The binder covers a mainly helical surface of a Planctomycetota holo-[acyl-carrier-protein] synthase, together with an adjoining glycine-rich loop. The surface mixes charged side chains with aromatic and aliphatic ones, and the binder is a 125-residue nanobody. All structures and binding outcomes described here are computed predictions, not measurements.

Target sequence: MEIIAHGIDLVDCPRIAKMLDDHGQRFLDRVFTPAEQAYARSHKKNMVEKLSGRFAAKEAILKLIGTGWRGKIAWTDIEVINNDLGQPQVTLCGEVKEHATRMGITAVSVSITHAADFAIASAVAITHK

Starting nanobody: QVQLVESGGGVVQTGDSLMLSCTVSGHTDDIAAAGWFRQTPRKQREFVAAIRDEFSKPIYGNSVKGRFTVSRDNAKNMVYLRMNSLKPEDTAVYFCAVAEKPNFELYKEEVYKYWGQGTQVTVSS

Predicted starting complex, target first:
Amino acid sequence: MEIIAHGIDLVDCPRIAKMLDDHGQRFLDRVFTPAEQAYARSHKKNMVEKLSGRFAAKEAILKLIGTGWRGKIAWTDIEVINNDLGQPQVTLCGEVKEHATRMGITAVSVSITHAADFAIASAVAITHK
Amino acid sequence: QVQLVESGGGVVQTGDSLMLSCTVSGHTDDIAAAGWFRQTPRKQREFVAAIRDEFSKPIYGNSVKGRFTVSRDNAKNMVYLRMNSLKPEDTAVYFCAVAEKPNFELYKEEVYKYWGQGTQVTVSS
Repeated sequence: MEIIAHGIDLVDCPRIAKMLDDHGQRFLDRVFTPAEQAYARSHKKNMVEKLSGRFAAKEAILKLIGTGWRGKIAWTDIEVINNDLGQPQVTLCGEVKEHATRMGITAVSVSITHAADFAIASAVAITHK
Repeated sequence: QVQLVESGGGVVQTGDSLMLSCTVSGHTDDIAAAGWFRQTPRKQREFVAAIRDEFSKPIYGNSVKGRFTVSRDNAKNMVYLRMNSLKPEDTAVYFCAVAEKPNFELYKEEVYKYWGQGTQVTVSS
């Protein structure tokens, strides 16, 4: 197992709140999968915080994937859902998955944390020999 | 083929606000990012602002950070630059540009494949 790429992103939670206020469901559908939206809604008071964490994770993964392919950014080709232990798990699909496969990536691991009005995510791409 | 047409330039006074628009037409499905650059006589073209997706965090040149805002409306194929607290130093020809690939070095001119003709902004004392 080797780490072959890394990405990190910092997200201002008030900016996510503003995007949600200004664009509503259109913003959610563009950026988040139905499962991610449901997860965020289940946390009511912390909905923006949870959305911000997923947003940061997706940005970190997009940086890690780089620019070697053509087409629009596909936010929803990256899904971040917690496992039973509360750990974020990454699933890639669509053109993001195809590009990741060509890079030799077999898994992506993320860590998400929050402080004050920020969410930060770190992502590493892994290959298994 | 992608075409870009800037509009909204003009003559304004120091401290004024102005909004530039860029209409993007043609084969727009492949546009991954949009940016604004500016050119004064006798200087190299300067990075102003860029944005990947409508909801991505914008990036700004140091001289305009806090005063300018870049945005995109993907449904209308529009790119905007709102310029507040304008200074004589902001006088330039402003160019809209688009990139076909997701890139993280959007401050670099070579990332952008298609360019507009430019619009003049003049800020007087």

Residues are numbered sequentially along each chain, without an antibody numbering scheme. In the starting design, CDR2 residues Arg52, Asp53 and Glu54 form salt bridges with target Glu59, Arg30 and Arg26, respectively, while binder Phe55 lies among helical side chains. CDR3 meets the loop and neighbouring helix, and binder Asp30 and Glu100 pair with target Arg70. Each trial modifies the running best, initially this design.

Trial 1 introduces Arg52Gln+Asp53Asn+Glu100Arg, which is predicted to make the nanobody a much poorer binder than the running best. The variant cannot be placed on the target with confidence. The original residues form salt bridges with target Glu59, Arg30 and Arg70, and the replacements neutralize or reverse their charges. Lost charge pairing is a plausible cause, although no single replacement can be blamed.

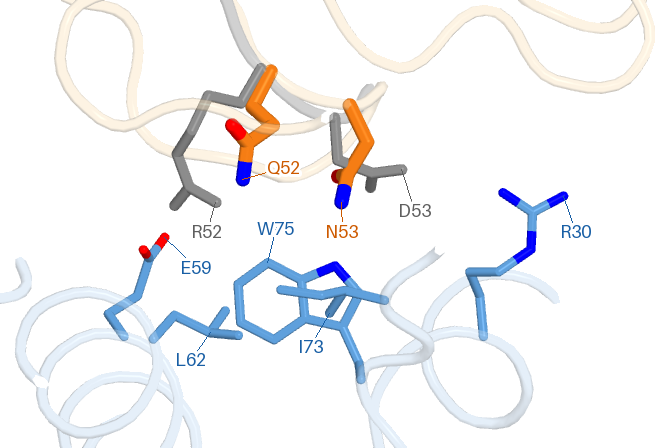
Arg52Gln and Asp53Asn near target Arg30, Glu59 and Trp75, with old side chains in gray, new ones in orange and target residues in blue. These views use one predicted model apiece and draw its polar contacts as dashes; the text follows the consensus of the predictions, so the two can differ.

In trial 2, there is reason to expect that Pro102Leu+Asn103Ser, in CDR3, strengthens binding. Pro102 rests against target Trp69 and Ile73, whereas Leu102 touches Trp69 and forms a backbone hydrogen bond with it. Ser103 gives up the contact of Asn103 with target Thr67, and binder Glu100 gains a backbone bond to target Gly71. Leucine has the backbone NH that proline lacks, which may help CDR3 pair with the loop, but the replacements are not separated. The variant becomes the running best.

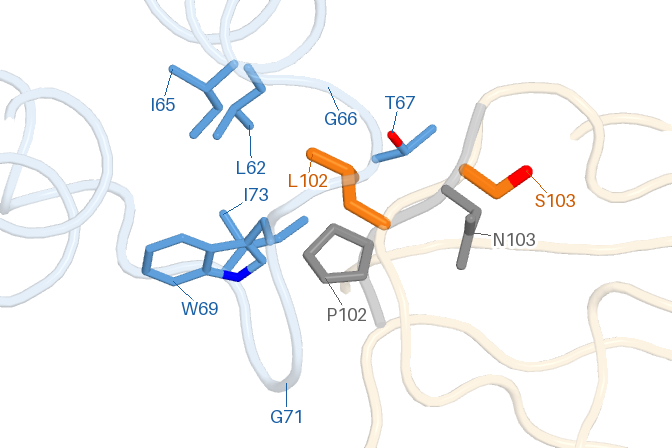
Pro102Leu and Asn103Ser beside target Thr67, Trp69 and Ile73.

Trial 3 tests Lys101Arg, and the predicted affinity seems about the same as that of the running best. Lys101 only grazes target Trp69 and Arg70, while arginine lies against target Gly68 and hydrogen-bonds to its backbone. The added contact brings no evident gain, and the replacement is not kept.

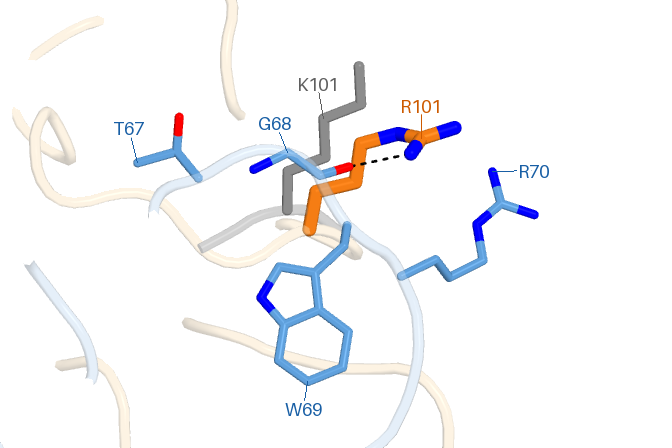
Lys101Arg beside target Gly68, Trp69 and Arg70.

The trial 4 variant, Glu100Lys+Lys101Arg+Lys113Asp, is classed by the prediction as affinity-enhancing. The contacts do not explain this. Lys100 loses the glutamate's salt bridge with target Arg70 and its backbone bond with Gly71. Arg101 settles against target Gly68 and Arg70 despite the like charge, and position 113 has no persistent contact before or after. Since Lys101Arg alone is neutral, the gain probably involves the other replacements or the combination. All three are carried forward.

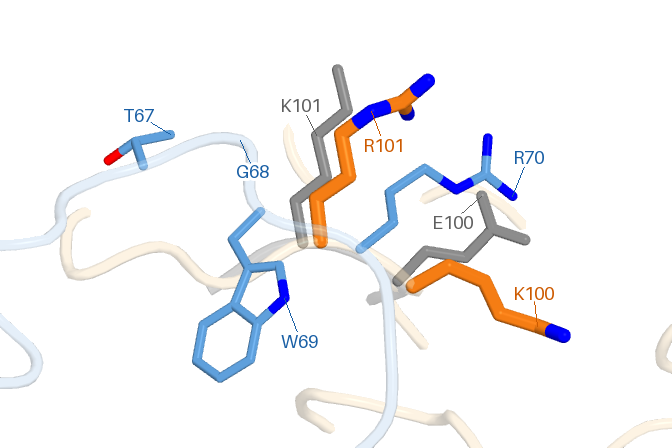
Glu100Lys and Lys101Arg near target Gly68, Trp69 and Arg70.

In trial 5, Lys57Pro in CDR2 is computed to bind more weakly than the running best. Lys57 lies against target Arg15, and proline keeps that contact while also reaching the target's Phe55. Elsewhere, binder Leu102 stops packing against target Trp69. The rigid proline backbone may alter how the nanobody sits, and the replacement is discarded.

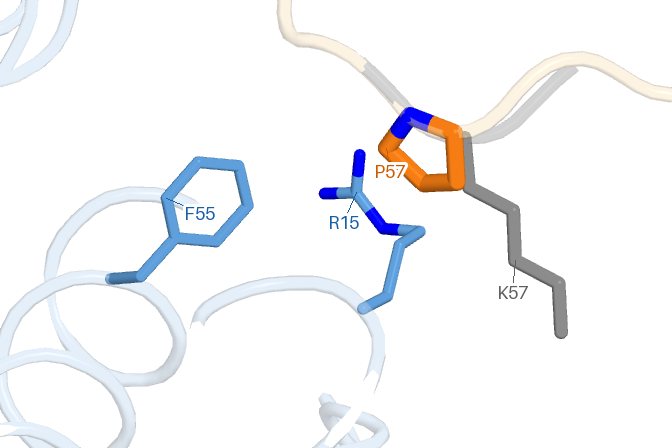
Lys57Pro beside target Arg15 and Phe55.

For the complex in trial 6, Asp29Ser+Lys57Pro is a predicted affinity-reducing change. In CDR1, Asp29 rests against target Lys72, which the neutral serine hardly reaches. Pro57 again touches target Arg15 and Phe55, and binder Asp53 loses its hydrogen bond to target Trp75. Lys57Pro is unfavorable by itself, so the result says little about Asp29Ser except that it offers no rescue.

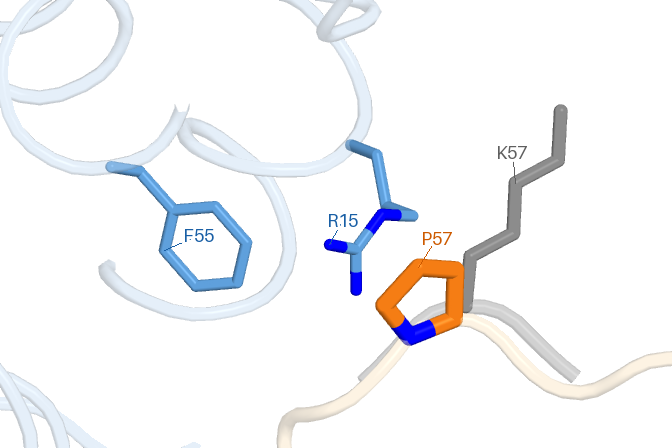
Lys57Pro with target Arg15 and Phe55.

Relative to the running best, Asp29Trp+Arg52Tyr+Ser56Asn in trial 7 gives a far poorer predicted binder. Tyr52 forfeits the salt bridge with target Glu59 and only brushes Ile73, and Trp29 makes little contact with target Lys72. Asn56 engages more than the serine does, hydrogen-bonding to target Glu59 and lying against Trp75. However, the pose shifts. Binder Leu102 reaches target Leu62 but loses a backbone bond to Gly68, and binder Asp53 and Arg101 lose packing contacts. A neutral hydrogen bond may be a poor substitute for the arginine's charge pair, though the replacements are not tested separately.

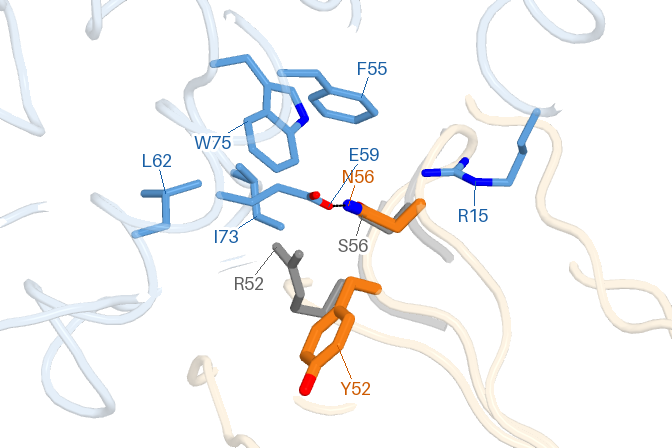
Arg52Tyr and Ser56Asn near target Glu59, Ile73 and Trp75.

Trial 8 makes the replacement Ala99Ser, which is expected to strengthen binding. Neither residue at this CDR3 position holds a lasting contact with the target, but binder Leu102 now packs against target Leu62. The effect is presumably indirect, with the added hydroxyl perhaps adjusting the shape of CDR3. This variant becomes the running best.

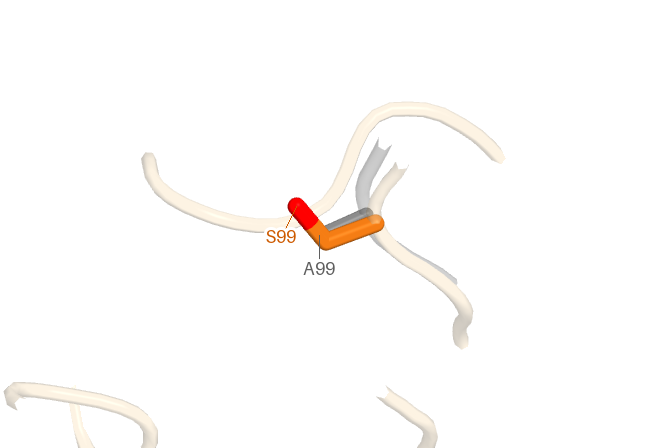
Ala99Ser, with no target residue close enough to be drawn.

With Lys57Glu+Arg101Phe in trial 9, the modelled affinity appears lower than that of the running best. Lys57 is by now only loosely in touch with target Arg15, whereas Glu57 forms a salt bridge with it. Phe101 removes the like charge beside target Arg70 and extends its packing to Thr67. Both changes look chemically favorable, so the contacts do not account for the loss, and neither is kept.

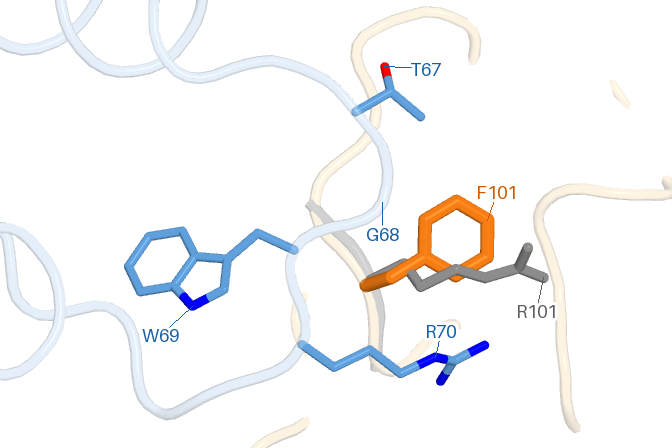
Arg101Phe beside target Thr67, Gly68 and Arg70.

In trial 10, the prediction marks Ser56Pro as strongly affinity-lowering. Ser56 makes only glancing contact with target Arg15, Glu59 and Trp75, yet the proline variant yields no reliable pose. The position directly follows the CDR2 stretch from Arg52 to Phe55, and proline may prevent the backbone shape that presents those side chains.

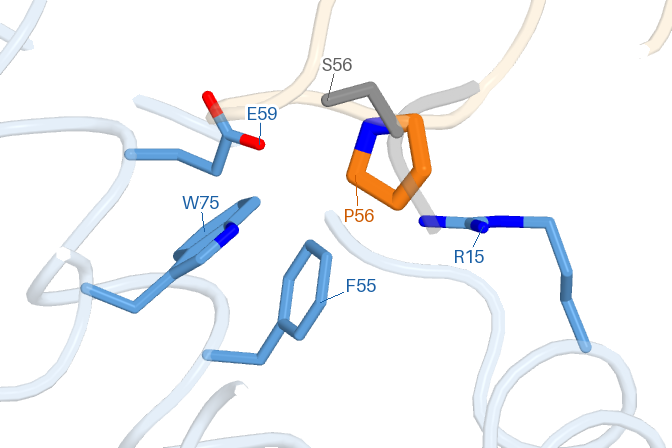
Ser56Pro, laid onto the earlier design's pose, near target Arg15, Glu59 and Trp75.

Trial 11 compares Lys100Trp with the running best, and computed binding is weaker. Lys100 skims the target loop from Trp69 to Gly71, while tryptophan packs directly against Arg70. The running best at this stage has a salt bridge between binder Asp113 and target Arg70, which the variant loses. The bulky ring may keep the arginine from that partner.

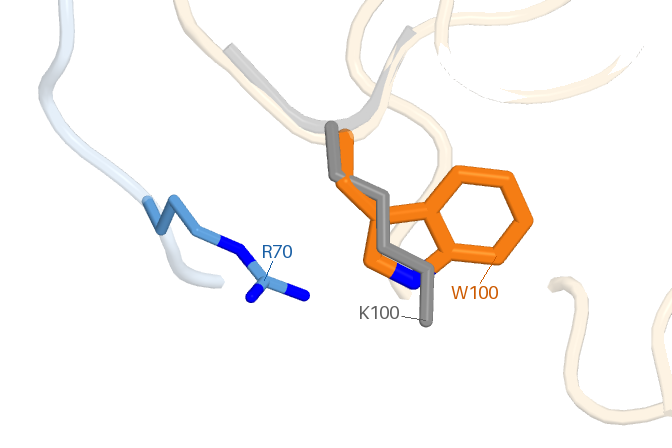
Lys100Trp beside target Arg70.

At the interface, Asp53Glu in trial 12 is predicted to reduce affinity. Glutamate retains the salt bridge with target Arg30 and the packing against Trp75, but loses the hydrogen bond to Trp75. Because the charge is unchanged, side-chain length probably matters here, with the shorter aspartate better placed to engage both partners.

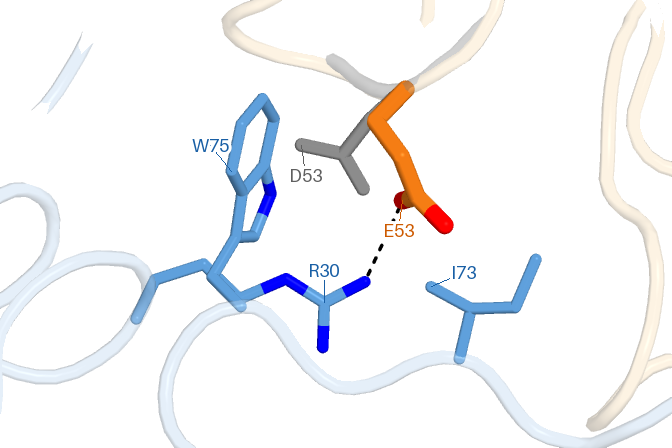
Asp53Glu near target Arg30, Ile73 and Trp75.

In trial 13, Asp53Gly+Leu102Ile is predicted to leave the nanobody a much poorer binder than the running best. Gly53 has no side chain to pair with target Arg30 and scarcely meets Trp75, although binder Glu54 picks up a salt bridge with Arg30. Ile102 preserves the backbone bonds to target Gly68 and Trp69 and the packing on Trp69 and Ile73, but no longer reaches Leu62. Trial 12 makes position 53 a likely contributor, though isoleucine may add to the loss.

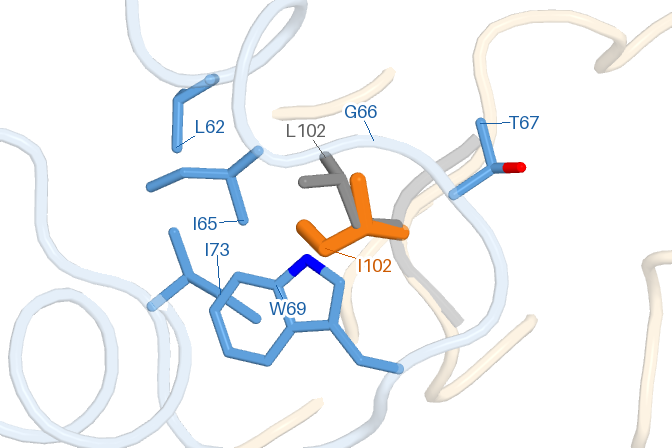
Leu102Ile among target Leu62, Trp69 and Ile73.

Trial 14 combines Asp53Thr+Arg101Tyr, and there is reason to expect much weaker binding. Thr53 lacks the salt bridge with target Arg30 and retains only faint contact with Trp75. Tyr101 lies against target Gly68 and Arg70 as arginine does, without the like charge. The lost contacts point to position 53, but a cost from the aromatic ring at 101 cannot be excluded.

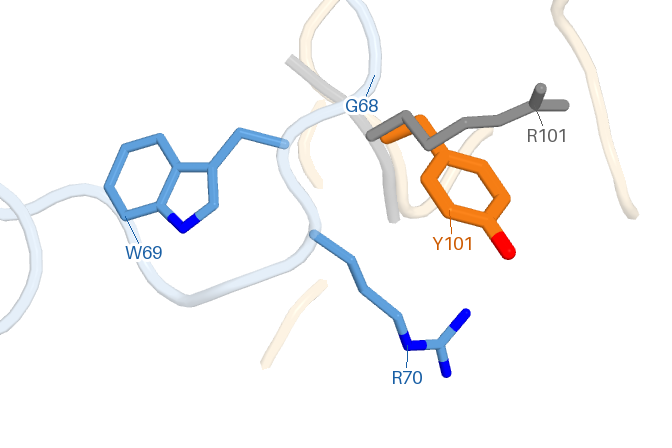
Arg101Tyr beside target Gly68, Trp69 and Arg70.

For Leu102Thr in trial 15, the predicted affinity seems to fall below that of the running best. Threonine keeps the backbone bonds to target Gly68 and Trp69, still touches Ile73 and adds a hydrogen bond to the Gly71 backbone, but it loses the packing on Leu62 and Trp69. Binder Asp29 and Ala32 gain contacts with target Lys72, and binder Phe55 with Trp75, while the Asp53 hydrogen bond to target Trp75 and the Asp113 salt bridge disappear. A small polar residue apparently fills this hydrophobic site less well than leucine.

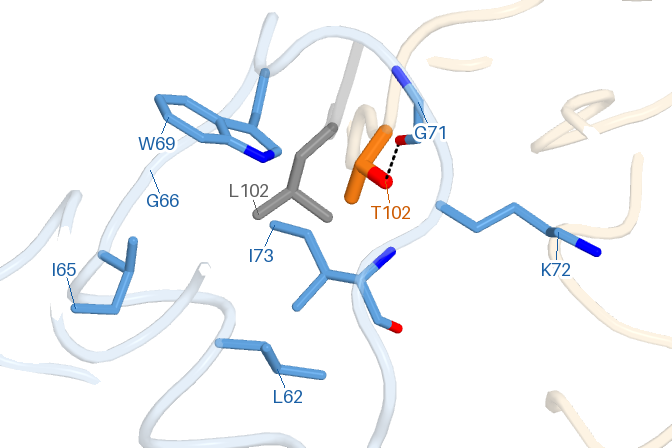
Leu102Thr among target Leu62, Trp69, Gly71 and Ile73.

In trial 16, Arg101Thr is predicted to be affinity-preserving. Threonine maintains the packing against target Gly68 and Arg70 and trades the like-charge approach for a hydrogen bond to Arg70. As in trial 3, the position accepts a different polar side chain with little consequence. The running best is unchanged.

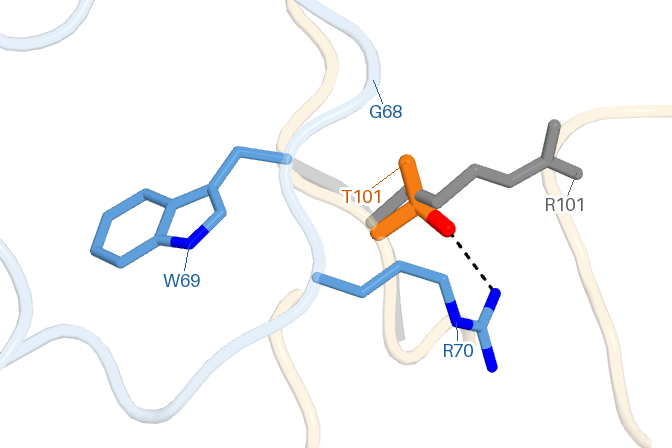
Arg101Thr beside target Gly68, Trp69 and Arg70.

The overall best is the trial 8 design, which carries Ala99Ser+Glu100Lys+Lys101Arg+Pro102Leu+Asn103Ser+Lys113Asp, all in CDR3. It is predicted to bind far better than the starting nanobody, and its interface is modelled with confidence.

Final design: QVQLVESGGGVVQTGDSLMLSCTVSGHTDDIAAAGWFRQTPRKQREFVAAIRDEFSKPIYGNSVKGRFTVSRDNAKNMVYLRMNSLKPEDTAVYFCAVSKRLSFELYKEEVYDYWGQGTQVTVSS

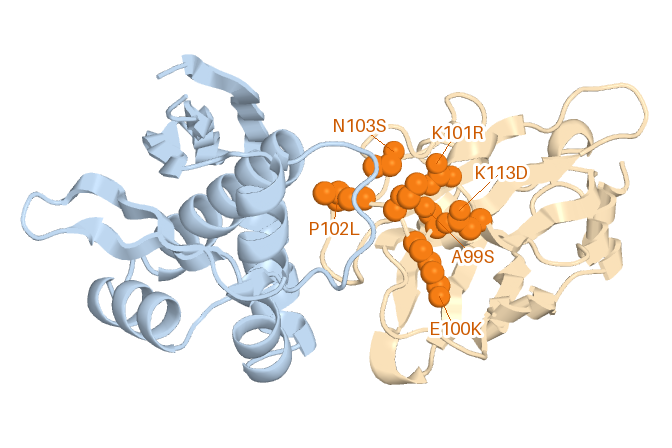
The whole final complex, with the target in pale blue, the binder in pale orange and the side chains that differ from the start as orange spheres.

On the helical surface, the predictions favor keeping CDR2 intact. The clearest preference is for aspartate at 53, whose short acidic side chain engages both target Arg30 and Trp75. Binder Arg52 supplies a positive partner for target Glu59, although it is replaced only in combinations. Binder Glu54 pairs with target Arg26, and binder Phe55 bonds to the Arg15 backbone and sets its ring against Met19, His23, Phe27, Arg30 and Val31. These two positions are never varied, nor is binder Phe104, which covers target Leu62 and Lys63.

At the loop, the predictions favor leucine at 102, with a backbone that pairs with target Gly68 and Trp69 and a hydrophobic side chain that reaches Leu62, Trp69 and Ile73. They also favor serine at 99 and appear to favor leaving target Arg70 accessible to binder Asp113, while position 101 tolerates lysine, arginine or threonine. They argue against proline at 56 or 57, tryptophan at 100, threonine at 102, and lengthening or neutralizing Asp53. A new contact alone is a poor guide, since several variants gain one and are still predicted to bind more weakly.